Client: Which surface of the target does this minibinder cover?

Consultant: It covers a strand near the C-terminus, the loops at either end and neighboring helices. The target is a magnesium transporter from Gammaproteobacteria, or possibly one domain of it. All structures and binding outcomes here are computational estimates, and none has been measured.

Client: The target sequence is: MIYLIFTPEGFAEAQADILEDKAALWINNNLLSPEQLASLSAHDINVSFLPNLIDARDEKAIIAALEYVETQSPKEEILVEYP

The 65-residue starting binder is: NNNNEELETRFYLIVETQAGEEFVFELPPTADAAFERLHEIAAEWERALGAPVVARIYMYVVPVQ

A model of the two together, with the target as the first chain:
Amino acid sequence: MIYLIFTPEGFAEAQADILEDKAALWINNNLLSPEQLASLSAHDINVSFLPNLIDARDEKAIIAALEYVETQSPKEEILVEYP
Amino acid sequence: NNNNEELETRFYLIVETQAGEEFVFELPPTADAAFERLHEIAAEWERALGAPVVARIYMYVVPVQ
């Protein structure tokens, strides 16, 4: 299970579920603080960063990010935040 | 097996109310059409139930084997 998260609010909403599911997380590069990243690593959550910063209001960018994540993990279920 | 399978992707819309109830809708099988339909459903949902009852909207992507 992969969570694709674009906003700090989306991460906050999904964080408990991400930890419970022990999911993989794909995020914008500047989304989380070093402390938050360290906390996720301590819980063995695999965090990957999108190659470009995604504006959560730009649907074409969201679609491109989704397609990129699908390419990297083609048989995984993806939960995409829609802000 | 990197190239031996055509991936069929299904898109689902998950609407979560403020009460925590989840409702699932199947969307068209392309991302562009799925996002367009998502907007239509979200607008109809908010109109029918009033804005305060809709908390979050997610798109759930499932590869079909």

How do they meet?

Consultant: The binder's third strand pairs with the target's strand, while its helix rests against target Glu59, Ile62, Ile63 and Tyr82. Every substitution is in the binder, and each mutant is built on and compared with the best design so far.

Client: Binder Val61 touches target Leu66 and Ile78, pairing with the latter's backbone. Does V61Y weaken or strengthen the association?

Consultant: It is predicted to strengthen it, and V61Y is kept. Tyr61 hydrogen-bonds to target Glu70 and lies against Lys75 and Glu76. The pose also shifts, with binder Ala55 replacing Ile57 as the backbone partner of target Tyr82, so the gain may extend beyond one side chain.

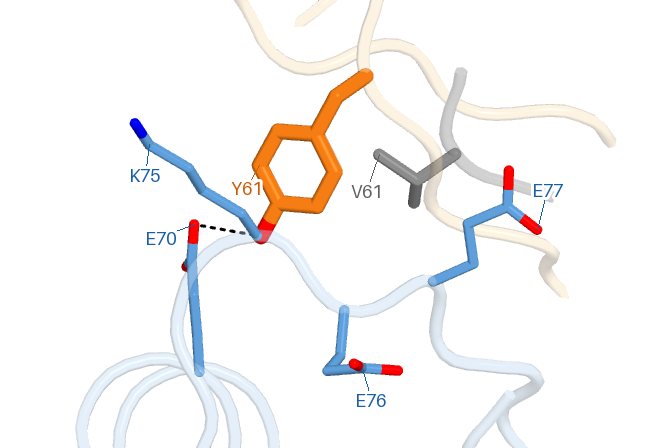
V61Y near target Glu70, Lys75 and Glu76 (blue), with the old side chain gray, the new one orange and the old binder laid onto the new pose. Only one of the repeated predictions is pictured each time, with dashes for its possible hydrogen bonds; the text counts only contacts that most of the models share.

Client: Binder Arg56 bonds to the target's Glu13 backbone, forms a salt bridge with its Asp17 and touches its Leu79. Does R56W improve, impair or maintain binding?

Consultant: It likely maintains predicted binding, so Arg56 stays. Tryptophan contacts target Ile5, Ala14, Leu79, Val80 and Glu81, apparently trading polar bonds for packing of similar worth.

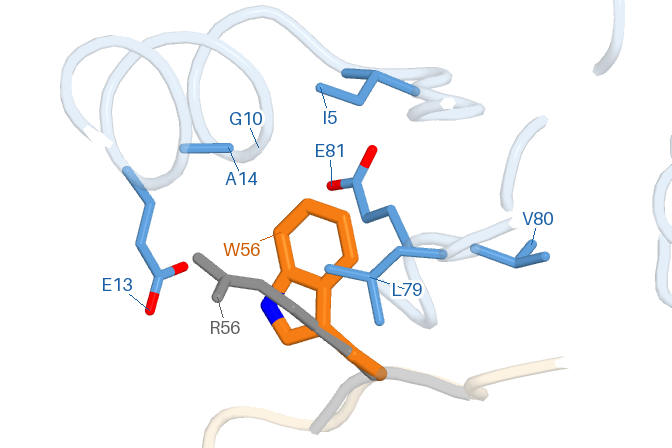
R56W with target Ile5, Glu13, Ala14 and Leu79.

Client: Binder Leu38 touches target Tyr82, and binder Tyr58 meets target Met1, Glu77 and Leu79. Is L38A/R56W/Y58R an improvement?

Consultant: Yes, a predicted improvement, and all three carry forward. Ala38 still touches target Tyr82, now joined by binder Ile57. Trp56 additionally reaches target Gly10, and Arg58 rests on target Leu79. Since R56W alone is neutral, the gain probably needs at least one of its companions.

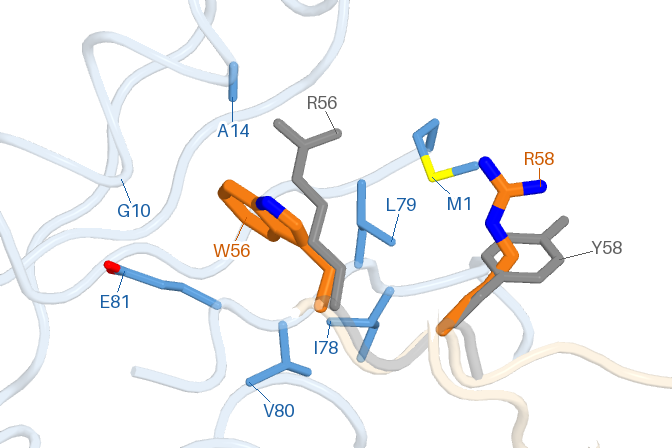
R56W and Y58R with target Gly10, Ala14 and Leu79.

Client: Binder Leu7 touches target Lys75, Ala31 grazes target Ile63, and Arg58 meets target Leu79. Does L7A/A31L/R58G damage the interface?

Consultant: No, binding is expected to hold, though the mutant is not adopted. Ala7 and Gly58 make little contact, while Leu31 meets target Ile63 and Glu67, and binder Tyr12 reaches target Glu77 and Leu79. Gains may offset losses.

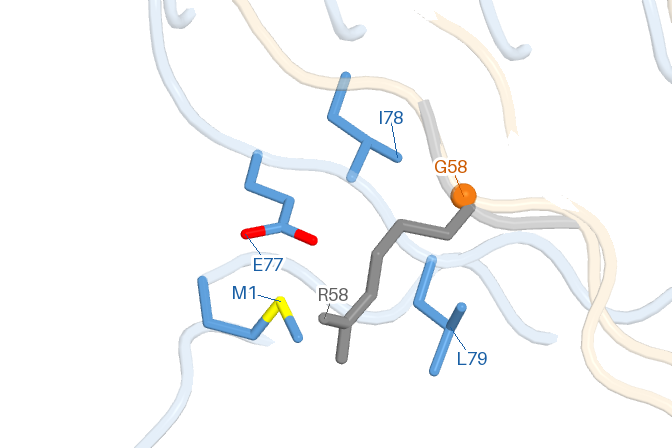
R58G with target Glu77, Ile78 and Leu79.

Client: Binder Glu16 sits near the like-charged target Glu13, and Ile57 pairs with target Val80 and touches target Tyr82. Does E16W/I57F/R58K weaken or strengthen the association?

Consultant: It weakens the modelled association. Trp16 finds no steady partner, Phe57 contacts target Leu66 and Val80, and Lys58 forms a salt bridge with target Glu77. Those contacts don't explain the loss.

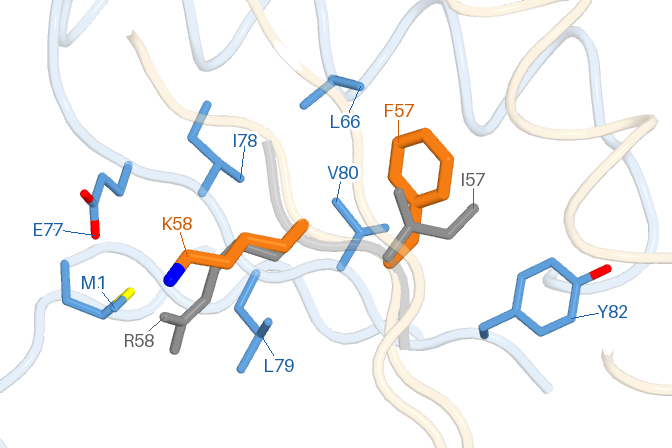
I57F and R58K with target Leu66, Glu77, Val80 and Tyr82.

Client: Binder Ala31 only brushes target Ile63. What is your estimate for A31R?

Consultant: Computed binding is about the same, so Ala31 stays. Arginine lies along target Ile63, Leu66 and Glu67 and forms a salt bridge with target Glu70. Ordering and desolvating that long side chain may cancel the benefit.

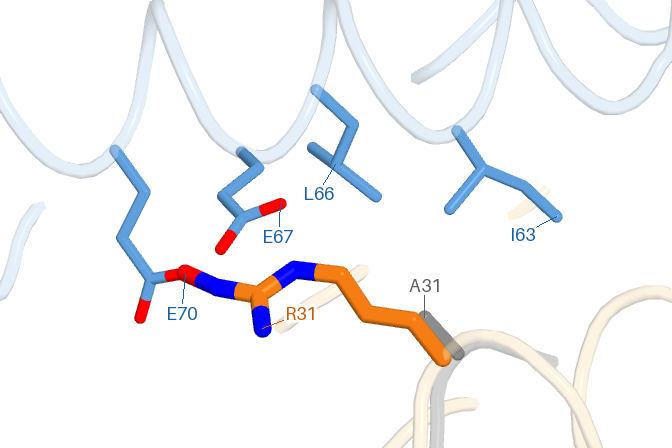
A31R with target Ile63, Leu66, Glu67 and Glu70.

Client: Binder Asp32 skims target Glu59 and Ile63, Trp56 covers the patch around target Ala14, and Arg58 touches target Leu79. Does D32E/W56F/R58E beat the best design so far?

Consultant: No, it is a predicted step backward. Glu32 remains peripheral, Phe56 loses target Gly10, and Glu58 puts negative charge beside target Glu77. Reduced packing and repulsion could both contribute.

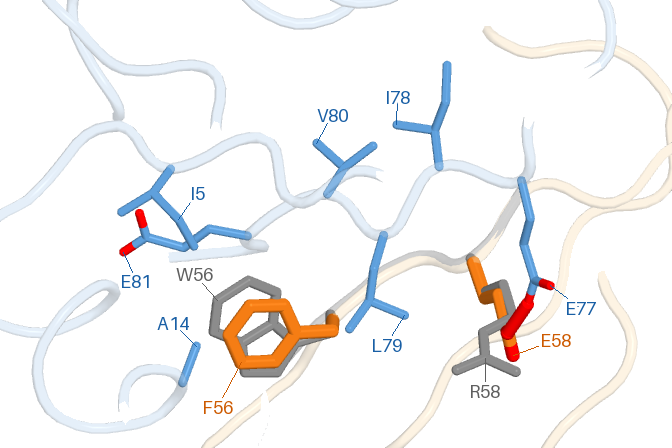
W56F and R58E with target Ile5, Ala14, Glu77 and Leu79.

Client: Binder Ile57 meets target Val80 and Tyr82. Can you tell me whether I57Y harms the interface?

Consultant: Yes, predicted binding suffers greatly. Tyr57 keeps the backbone pairing and touches both residues, but binder Phe35 loses target Tyr82, even as binder His39 gains hydrogen bonds. The larger ring probably disturbs the packing around that tyrosine.

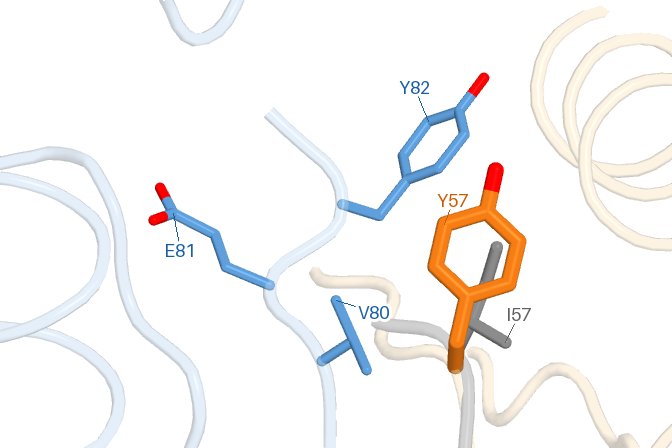
I57Y with target Val80, Glu81 and Tyr82.

Client: Binder His39 has a backbone hydrogen bond to target Tyr82. Does H39K loosen or tighten the association?

Consultant: Neither, by prediction, so His39 stays. Lysine keeps that bond and adds a salt bridge with target Glu59, perhaps worth little because water competes for the charges.

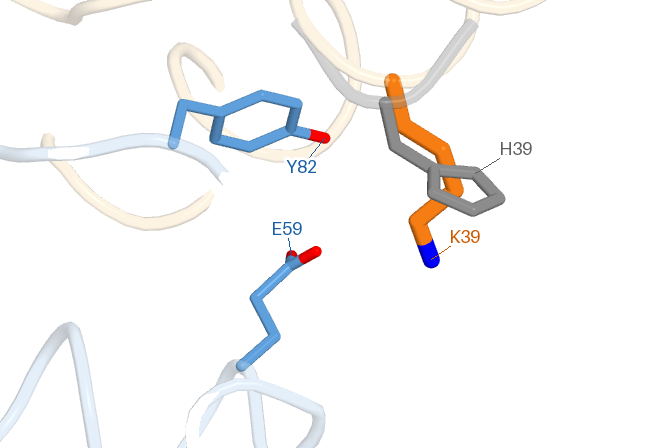
H39K with target Glu59 and Tyr82.

Client: Binder Ala55 pairs with target Tyr82, Arg58 touches target Leu79, and Tyr61 lies against target Lys75 and Glu76. How do you expect A55H/R58F/Y61W to affect binding?

Consultant: I expect it to impair binding. His55 adds target Pro83, Phe58 spans target Met1, Glu77 and Leu79, and Trp61 meets target Glu70 and Lys75 while bonding to the Glu76 backbone. These contacts reveal no clear culprit.

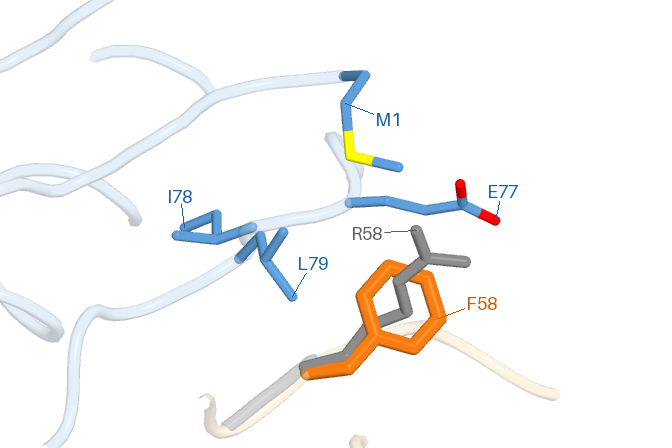
R58F with target Met1, Glu77 and Leu79.

Client: Binder Ala38 sits against target Tyr82. Is A38W an improvement?

Consultant: No, it is a large step backward in the predictions. Trp38 touches target Tyr82, but binder Ala55 and Ile57 lose their packing there and His39 loses its bond. The bulky ring seems to crowd out its neighbors.

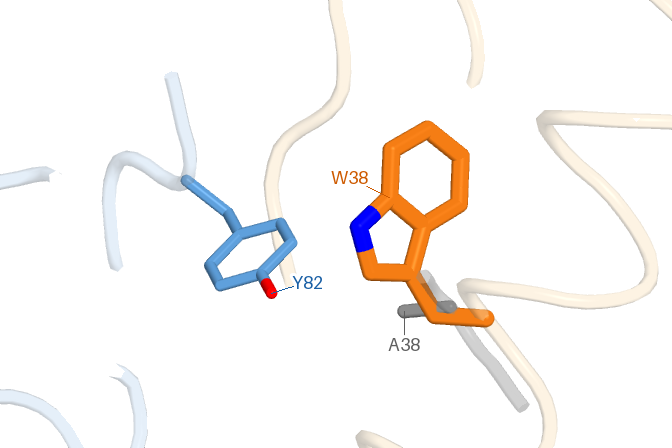
A38W with target Tyr82.

Client: Binder Leu7 meets target Lys75, His39 meets target Tyr82, and Trp56 spans the target's helix and strand. Does L7E/H39W/W56G damage the interface?

Consultant: Yes, computed binding suffers badly. Glu7 forms a salt bridge with target Lys75 and Trp39 leans on target Tyr82, but Gly56 leaves the nonpolar patch nearly bare. That is a plausible cause, though it is not isolated here.

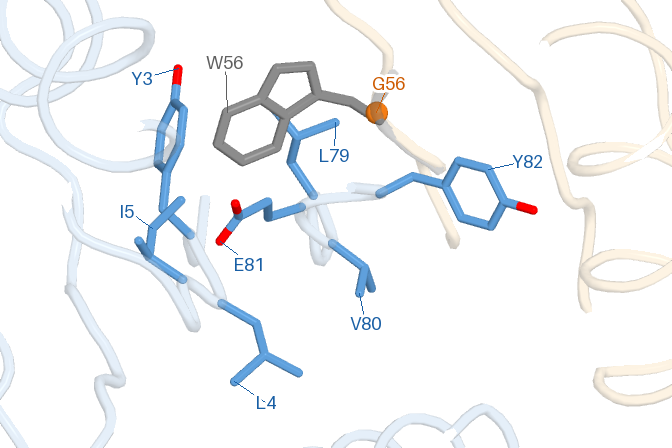
W56G with target Ile5, Leu79, Val80 and Glu81.

Client: Binder Ala42 hardly reaches target Tyr82. Does A42K weaken or strengthen the association?

Consultant: It strengthens the predicted association and is carried forward. Lys42 lies against target Tyr82, probably because its long hydrocarbon stem can reach the ring without crowding other residues.

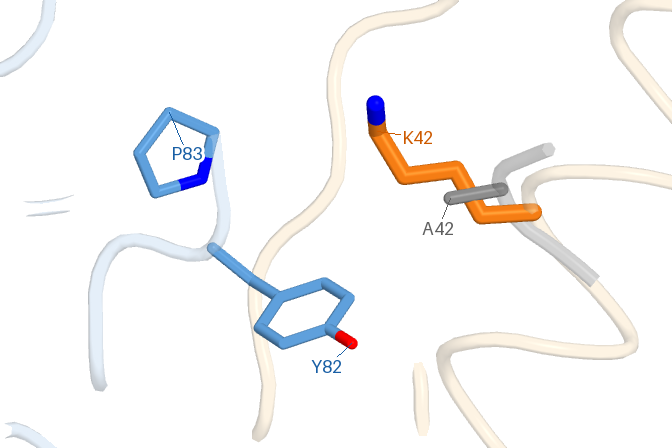
A42K with target Tyr82 and Pro83.

Client: Binder Tyr61 hydrogen-bonds to target Glu70 and touches target Lys75 and Glu76. Does Y61H improve, impair or maintain binding?

Consultant: It likely impairs binding, as modelled. Histidine keeps the hydrogen bond but loses target Glu76, suggesting that tyrosine's larger ring matters too.

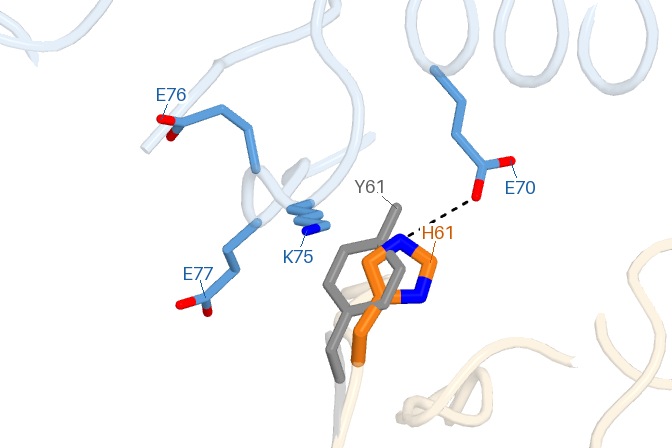
Y61H with target Glu70, Lys75 and Glu76.

Client: With Lys42 in place, binder His39 still bonds to target Tyr82. Is H39K an improvement in this setting?

Consultant: No, it is predicted to be on par, and His39 remains. Lys39 now only grazes target Glu59 and Tyr82, so this side chain seems to matter little.

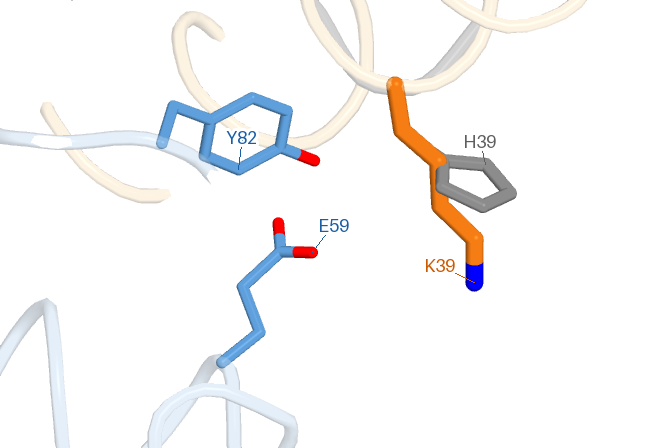
H39K beside target Glu59 and Tyr82.

Client: Binder Met59 touches target Leu66, Glu70 and Ile78, while Leu7 and Trp56 sit as before. Does L7D/W56K/M59Y hurt the interface?

Consultant: Yes, expected binding falls steeply. Asp7 forms a salt bridge with target Lys75 and Tyr59 adds a hydrogen bond to target Glu70, but Lys56 retains only target Leu79. Lost packing at position 56 is again a suspect, although the earlier tie between arginine and tryptophan cautions against blaming it alone.

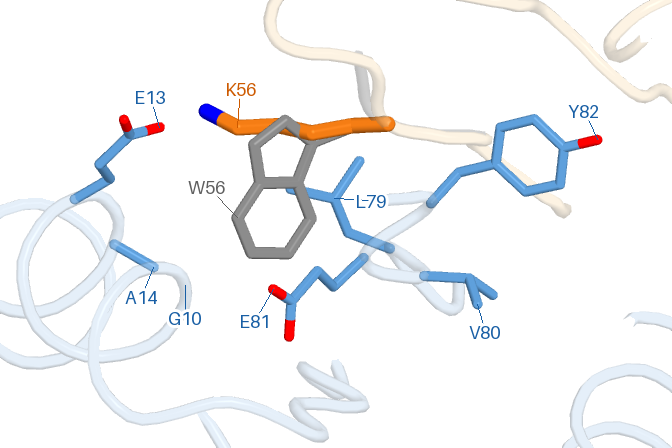
W56K with target Gly10, Ala14 and Leu79.

Client: Binder Glu16 is near target Glu13, Ala55 pairs with target Tyr82, and Tyr61 bonds to target Glu70. Does E16Y/A55S/Y61E weaken or strengthen the association?

Consultant: It is computed to weaken it. Tyr16 has no stable contact, Ser55 exchanges packing against target Tyr82 for another hydrogen bond, and Glu61 loses tyrosine's contacts while facing target Glu70. Repulsion there probably contributes.

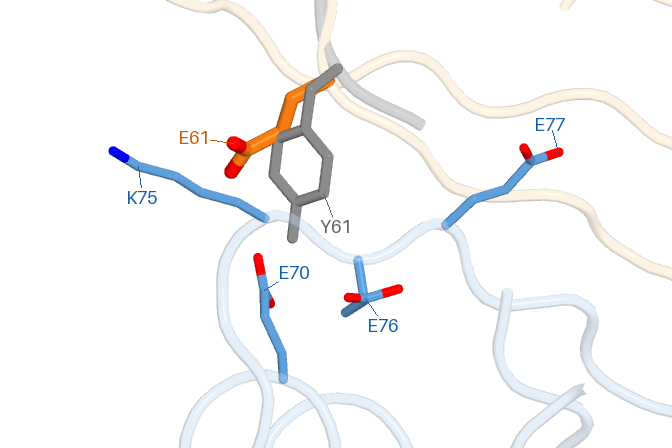
Y61E with target Glu70, Lys75 and Glu76.

Client: Which design ranks highest overall?

Consultant: The one carrying L38A/A42K/R56W/Y58R/V61Y. It is predicted to bind far better than the start, with a confidently modelled interface.

Its sequence is: NNNNEELETRFYLIVETQAGEEFVFELPPTADAAFERAHEIKAEWERALGAPVVAWIRMYYVPVQ

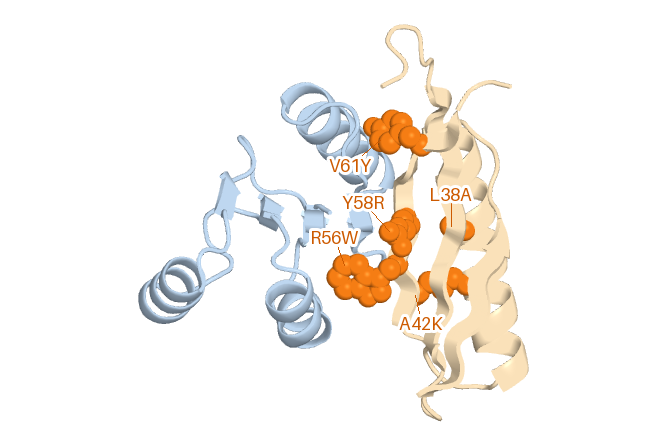
The whole final complex, with the target pale blue, the binder pale orange and side chains that differ from the start as orange spheres.

Client: What does this target want from a binder?

Consultant: The predictions favor a paired strand, with binder Ala55, Ile57 and Met59 bonding to the backbones of target Tyr82, Val80 and Ile78. Along it, they favor tryptophan at 56 over the patch formed by target Ile5, Gly10, Ala14 and Leu79, and tyrosine at 61 to reach both target Glu70 and the nearby loop. Binder Arg58 forms a salt bridge with target Glu77 in the final model, though it appears dispensable.

On the binder's helix, Phe35 covers target Ile62, Ile63 and Leu66, while small Ala38 and slender Lys42 fit around target Tyr82. Extra salt bridges from positions 31 and 39 bring no predicted gain.

The predictions argue most clearly against bulky rings at 38 and 57. Less directly, since the evidence comes from combined substitutions, they disfavor stripping away Trp56 or placing acids at 58 and 61, opposite the target's glutamates.